# Fitting a minibinder to a bacterial phosphatase

How do you hold on to a surface that mixes small residues and hydrocarbon patches with polar groups? Covering hydrocarbon releases water, but covering a polar group costs energy unless it finds a new partner. That is the problem at this site on a TIGR01244 family phosphatase from Pseudomonadota.

Here is the target: MERMRRLTPNVSVASQISEEDVARLAALGFRTIVNNRPDGETPNQPPGAAIRAAAARHGLAYVDVPVVSGQLTEDDVAAAQMVLARADGPVLMFCNSGTRSTALWALAEAHHLDPDTILATARDAGYDLGGLRAALAYRWQNGDGAHSRH

And here is the starting binder, 77 residues long: SEEEMERELSPVPGLGVLFVEMLKFEIRNFRRENGLASDDESDETLTDGVPPEDLRRIAEQQFRDVLAIRDFFLNMD

Modelled complex:
């Protein structure tokens, strides 16, 4: 929980959480946990199944969208978009450091948020996504946002 | 070159596809900005009328951008 950061009113990102953190997330009003970290990355990593069980005990939805280090796929982005569209309250996304979760959020939102807004939002939360600018711009220019300027 | 491109992008699956799609997108933008746009959206005619130096500049920029994306993904934790 020490490294939880708010991106938007409804989406926060965090480093690796524990089973115990799930109770705190529920008390804070979170409704959905998205696990972006594949099991087995480090020896002491809490199993995703243990966190899923804790989420169930506290009435939170739990979704696995594992992002392998060095790869983030179109299927991952589509899954994140669906989760964010269907969530009925605040969402917590986590991985090891929160960077993959923030990158996934950024790519999922790029169809309707411009790259400068996304990069500034991530930076305010402590994540430098500068390397993704071209990918964000590509999605923005092909998305609803390029046609829906405000 | 194609062989260099494959060597540099293979560490992150899918970057080659992304590079090609970004490249096509930017060539189409160039065509529109320079009065070369038409109803033709065929990949086969995408470079028709585009000066070779402009194609090279666009390709080099997109490759640099994709390498930055590669480096970001390889350094995620």

Everything we say about binding rests on computed structures and computed assessments of their interfaces, with nothing measured.

In the starting model, the binder's second helix lies against the target's Tyr138, Gln141 and Asn142. Its fourth helix covers the region around target Leu132 and reaches the loop containing Gly70, while its tail meets Ser97 and Arg100. Each candidate carries one substitution in the binder and is compared with the baseline, the best design up to that point.

## The binder's early loop and second helix

We begin with Pro11→Thr, and the modelled interface deteriorates. Pro11 sits in a loop with no consistent contact to the target, and the threonine candidate has no reliable docked position. Contacts cannot explain this, though proline may help by restricting the loop's shape.

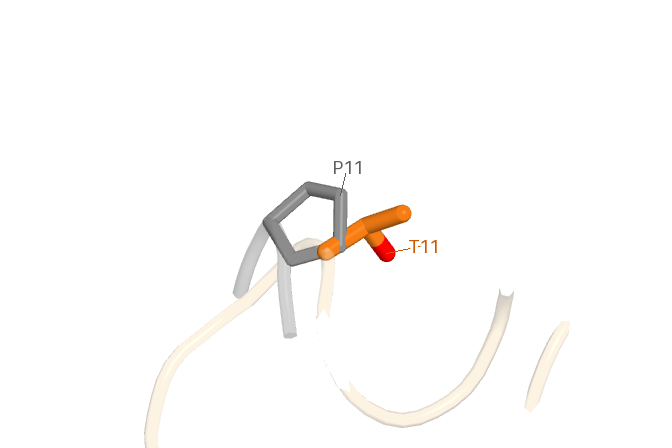
Pro11→Thr overlaid on the baseline pose, with the old side chain gray and the new one orange; target residues, blue in these close-ups, are too distant to appear here. These views use one predicted model apiece and draw its polar contacts as dashes; the text counts only contacts that most of the models share.

Glu21→Pro, in the second helix, is predicted to be harmful. The glutamate only grazes target Tyr138, yet with proline the complex becomes uncertain. Proline lacks the backbone NH that a helix uses for hydrogen bonding, so a disturbed helix is a reasonable suspicion.

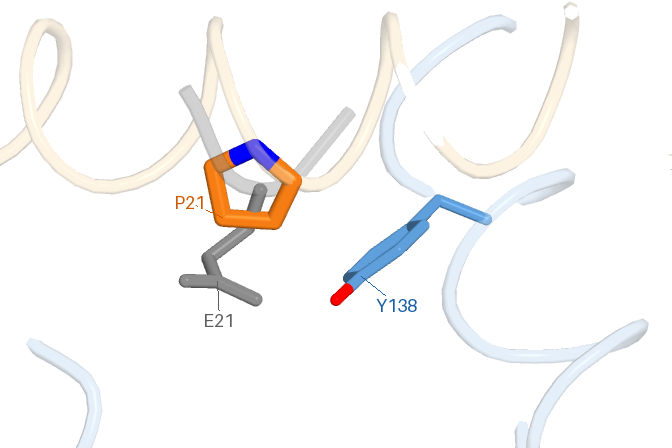
Glu21→Pro beside target Tyr138.

Farther along that helix, Glu26→Leu is expected to reduce affinity. Glu26 makes only glancing contact with target Gln141, and the leucine version cannot be placed with confidence. Perhaps a hydrocarbon side chain is poorly suited to this polar edge, but so faint a contact offers little evidence.

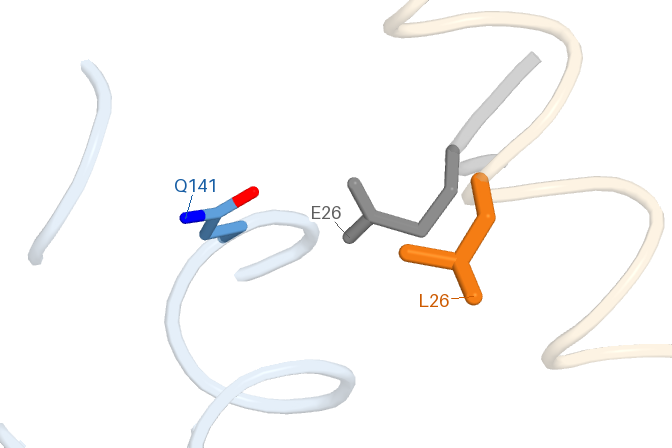
Glu26→Leu beside target Gln141.

With Met22→Ser, predicted affinity falls sharply. Methionine rests against target Tyr138, and a flexible, sulfur-containing chain is a good partner for an aromatic ring. Serine is short and polar, and probably leaves that surface uncovered. No dependable binding arrangement emerges.

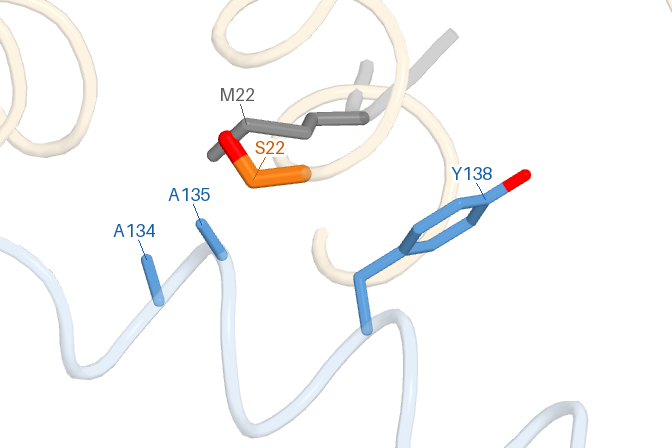
Met22→Ser with target Ala134, Ala135 and Tyr138.

## The binder's fourth helix and tail

Leu74→His is predicted to be deleterious. Leu74 belongs to the fourth helix and has no lasting contact with the target, yet the histidine candidate's position becomes doubtful. The cause may lie within the binder, where leucine could support the helix or its packing.

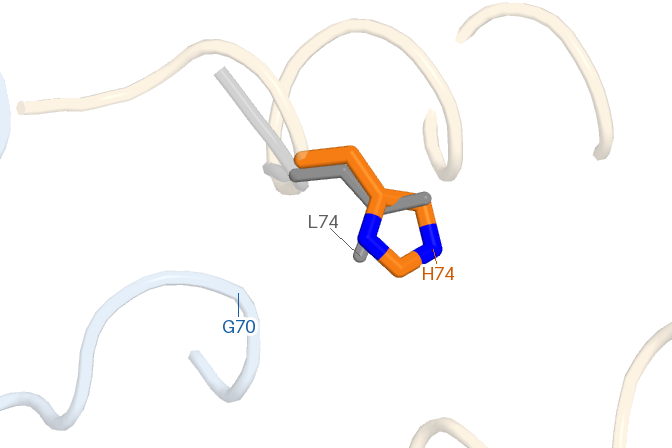
Leu74→His near target Gly70.

At the C-terminus we have Asp77→Asn, and predicted affinity falls. Asp77 hydrogen-bonds to target Ser97 and makes a backbone hydrogen bond with Arg100. Asparagine has almost the same shape but no charge, and gives no convincing complex. The inference is that negative charge suits a site with hydrogen-bond donors and an arginine nearby.

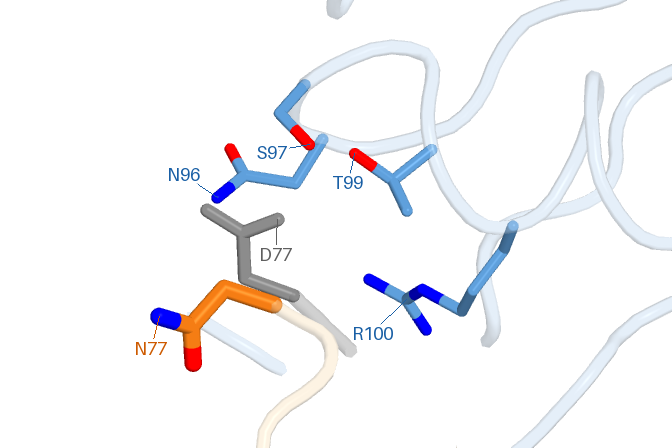
Asp77→Asn among target Asn96, Ser97, Thr99 and Arg100.

Back in the helix, Ile69→Leu is predicted to be neutral. Isoleucine lies against target Ala135, while leucine reaches Leu132 as well. Elsewhere, binder Met76 picks up target Leu72, and binder Asp77 shifts its hydrogen bond from Ser97 to Asn96 while still touching Ser97. Binder Pro13 loses target Gln71. Either isomer seems able to cover this nonpolar patch, and the baseline keeps isoleucine.

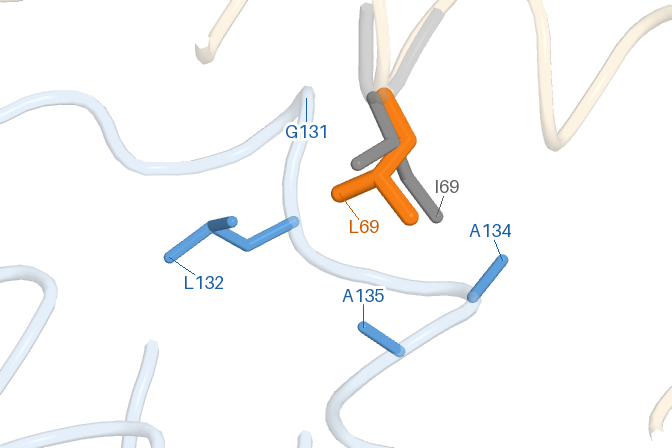
Ile69→Leu facing target Gly131, Leu132, Ala134 and Ala135.

## Around the target's Gly70 and Leu132

For Phe73→Asn, the modelled interface deteriorates. Binder Phe73 presses against target Gly70, Leu72 and Leu132, and its backbone hydrogen-bonds to that of Gly70. The asparagine candidate has no well-defined placement. A small amide is probably a poor cover for those leucines, which offer its side chain no hydrogen-bonding partner of their own.

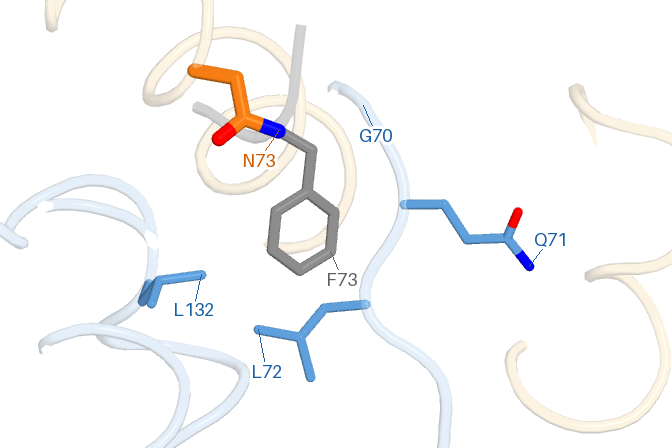
Phe73→Asn overlaid on the baseline pose, with target Gly70, Gln71, Leu72 and Leu132.

Pro13→Gly is expected to reduce affinity. From the binder's early loop, Pro13 leans on target Gln71, and with glycine the docking is uncertain. The substitution removes the ring that makes the contact and also loosens the backbone, so either effect could be responsible.

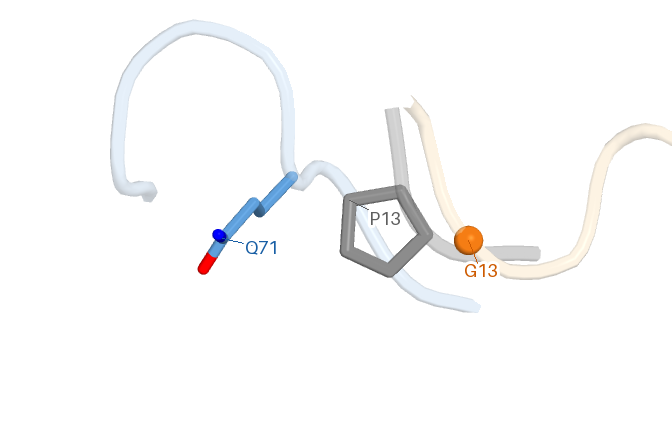
Pro13→Gly beside target Gln71.

Phe72→Tyr is predicted to be strongly deleterious. Binder Phe72, in the fourth helix, nestles among target Thr99, Ala103, Leu129, Gly131 and Leu132. Tyrosine adds just a hydroxyl, yet no credible complex results. This largely nonpolar pocket probably lacks either the room or a partner for that group.

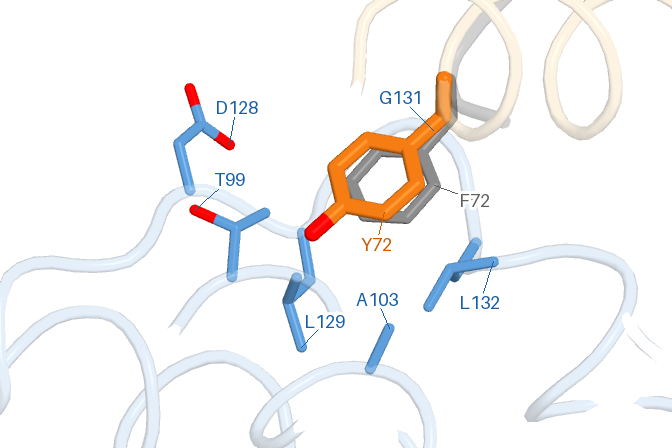
Phe72→Tyr among target Thr99, Ala103, Asp128, Leu129, Gly131 and Leu132.

With Leu74→Ala, predicted affinity falls. Again there is no steady target contact to lose, and again the candidate is not reliably positioned. Alanine is comfortable in helices, so taken together with histidine, it suggests that leucine's nonpolar bulk matters within the binder. Our baseline is still the starting design.

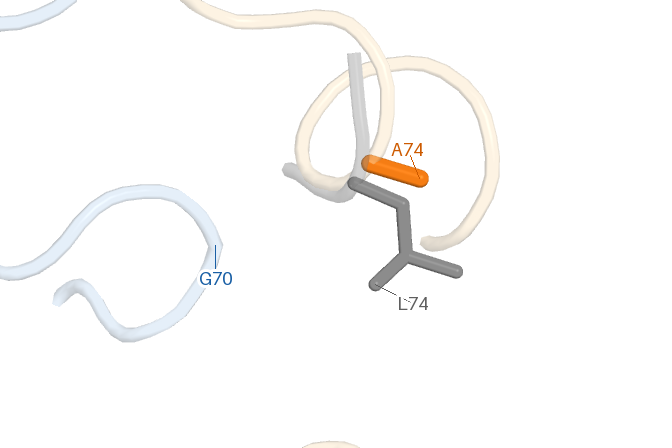
Leu74→Ala near target Gly70.

## From the target's Tyr138 to its Arg100

Glu21→Lys is expected to enhance affinity greatly. Like the glutamate, the lysine only brushes target Tyr138, and the gain elsewhere is that binder Ile69 now touches target Ala134. These contacts hardly account for so large an effect. Reversing the charge may improve the electrostatics, and lysine, unlike proline, is readily accommodated in a helix. This candidate becomes the baseline.

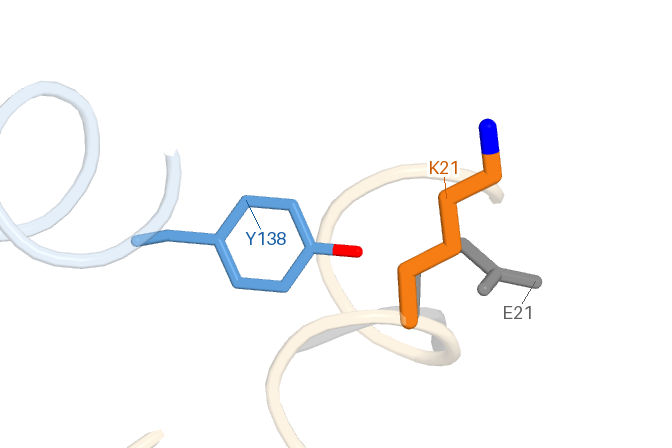
Glu21→Lys beside target Tyr138.

On that background, Phe73→Arg makes the modelled interface deteriorate severely. Phenylalanine has its backbone bond to target Gly70 and its packing against Gly70, Leu72 and Leu132, whereas the arginine candidate finds no trustworthy fit. As with asparagine, we appear to be pushing a polar group onto hydrocarbon, this time with a full charge.

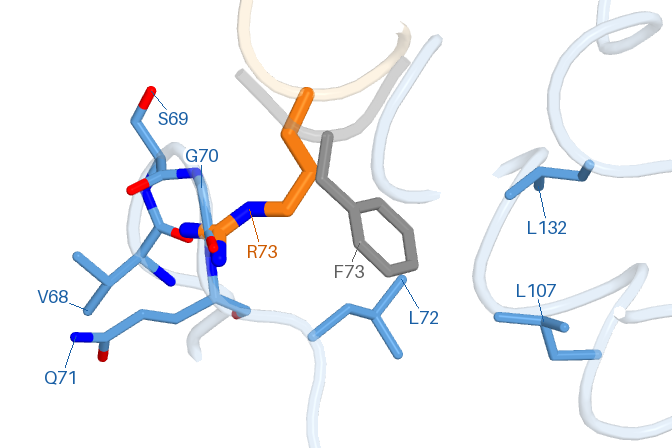
Phe73→Arg overlaid on the baseline pose, with the target's Val68 to Leu72 loop, Leu107 and Leu132.

Next door, Phe72→Leu is predicted to be harmless, with no clear gain. Leucine keeps the contacts with target Leu129, Gly131 and Leu132 but gives up Ala103, and binder Ile69 loses target Ala134. Set beside tyrosine, this suggests that the pocket needs a nonpolar occupant, which does not have to be aromatic. The baseline retains phenylalanine.

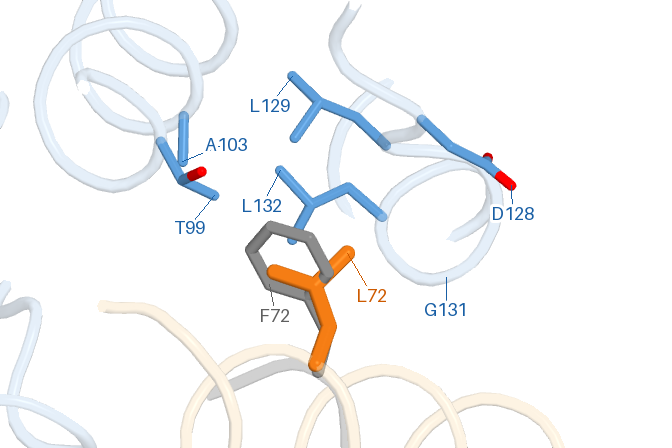
Phe72→Leu among target Thr99, Ala103, Leu129, Gly131 and Leu132.

In the tail, Met76→His is predicted to be very harmful. In this baseline, methionine lies along target Arg100, while histidine touches Thr99 instead. Binder Met22 gains target Ala134, but the backbone hydrogen bond between binder Phe73 and target Gly70 disappears. A rigid, polar ring may be unable to follow the arginine's side chain as methionine does, shifting the neighbouring residues.

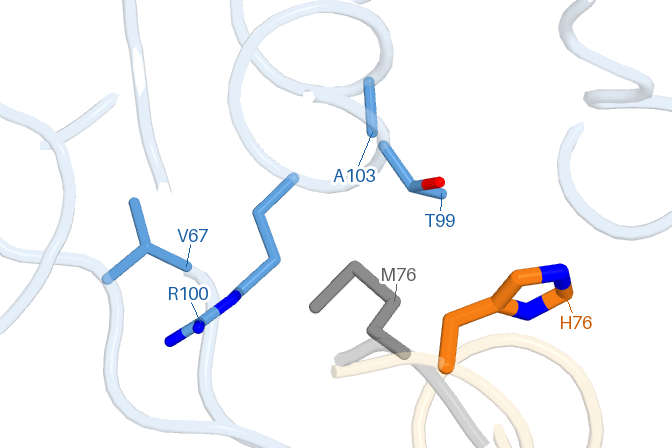
Met76→His with target Val67, Thr99, Arg100 and Ala103.

## The faces of the binder's helices

With Phe25→Gln, predicted affinity rises. Binder Phe25, in the second helix, covers target Tyr138, Gln141 and Asn142. Glutamine keeps the Tyr138 contact and hydrogen-bonds to Asn142. Binder Asn29 also gains a hydrogen bond to Gln141, although binder Leu18 loses Tyr138. The likely benefit is that the target's amides now have polar partners where they had a phenyl ring. Gln25 joins Lys21 in the baseline.

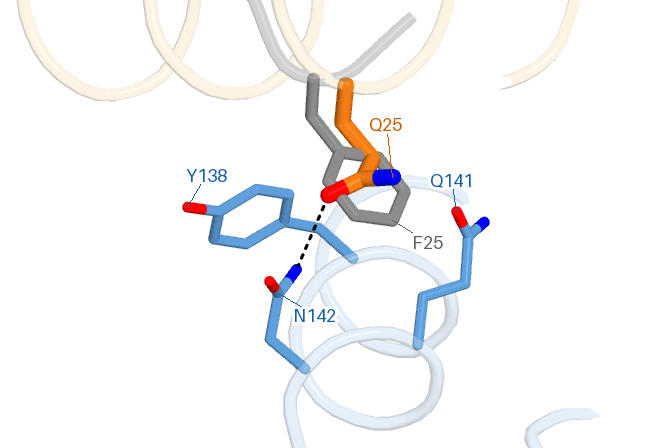
Phe25→Gln facing target Tyr138, Gln141 and Asn142.

Met22→Trp is expected to reduce affinity substantially. Methionine touches target Tyr138, and tryptophan extends to Ala134 and Ala135 too. However, binder Ile69 loses both of those alanines, and the hydrogen bond from binder Asn29 to target Gln141 is gone. The large ring seems to crowd out its neighbours. Recalling serine, we can infer that this position wants a nonpolar side chain of moderate size.

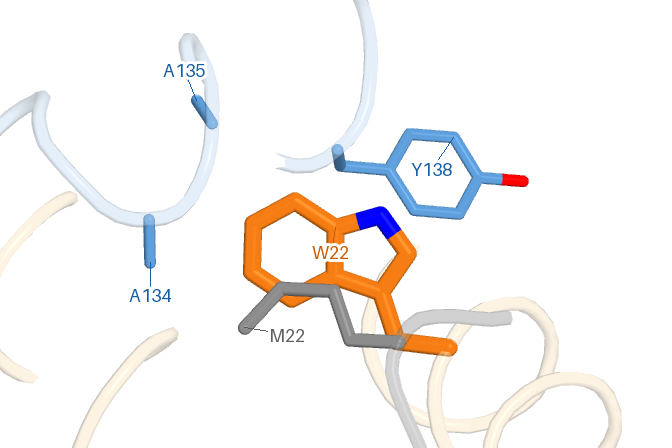
Met22→Trp against target Ala134, Ala135 and Tyr138.

Phe73→Ile is predicted to be beneficial. Isoleucine keeps contact with target Gly70 and Leu72 and adds Gln71, while the Leu132 contact and the backbone hydrogen bond to Gly70 are lost. That bond is evidently dispensable in this model. Unlike asparagine and arginine, isoleucine preserves the position's nonpolar character, and its compact shape may fit the loop better than a ring. We carry it forward.

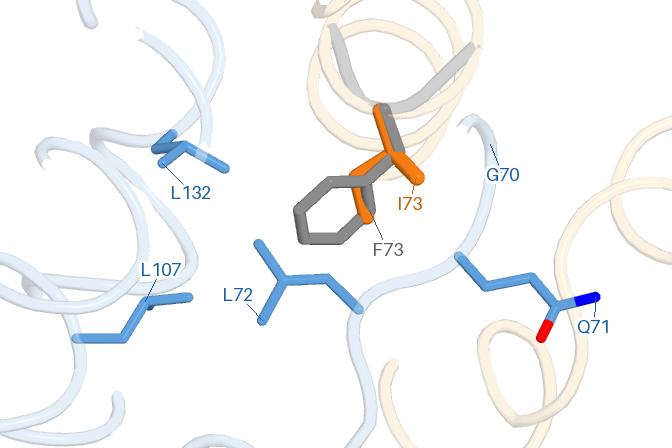
Phe73→Ile with target Gly70, Gln71, Leu72, Leu107 and Leu132.

## What this target wants from a binder

The best design overall combines Glu21→Lys, Phe25→Gln and Phe73→Ile. Its interface is modelled with confidence, and its predicted binding is far better than that of the start.

Its sequence is: SEEEMERELSPVPGLGVLFVKMLKQEIRNFRRENGLASDDESDETLTDGVPPEDLRRIAEQQFRDVLAIRDFILNMD

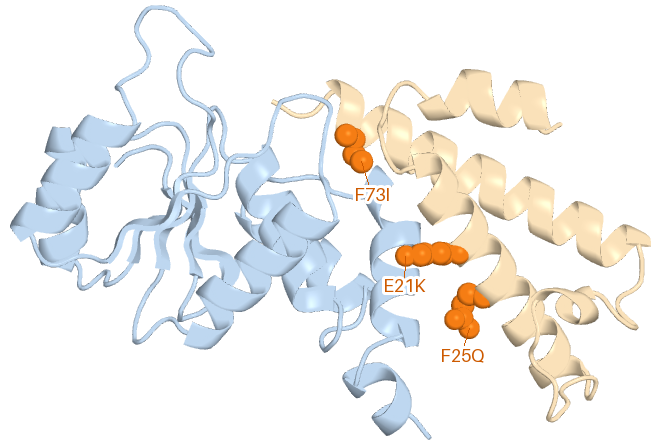
The whole final complex, with the target pale blue, the binder pale orange and the side chains that differ from the start shown as orange spheres.

The predictions favor a nonpolar centre with well-matched side chains. Binder position 72 fills the pocket around target Leu129, Gly131 and Leu132, with phenylalanine or leucine. Position 69 covers target Ala135 with isoleucine or leucine, and in the final model Ile69 also touches Ala134 and forms a backbone hydrogen bond with Gly131. Isoleucine is preferred at 73, against the target's Gly70 loop, and methionine at 22, against Tyr138.

Around that centre, they favor polar partners. Binder Gln25 and Asn29 hydrogen-bond to target Asn142 and Gln141, respectively. In the final model, binder Lys21 rests on Tyr138 and forms a salt bridge with target Glu74, which supports the idea that positive charge suits this position. In the tail, flexible Met76 lies against target Leu72 and Arg100, and negatively charged Asp77 meets Asn96, Ser97 and Arg100.

The predictions argue against a hydroxyl on the ring at binder position 72, polar or charged side chains at 73, very small or very bulky ones at 22, histidine at 76, an uncharged amide at 77 and proline at 21. They also favor keeping Pro11, Pro13, Glu26 and Leu74, even though these binder residues make little or no contact with the target.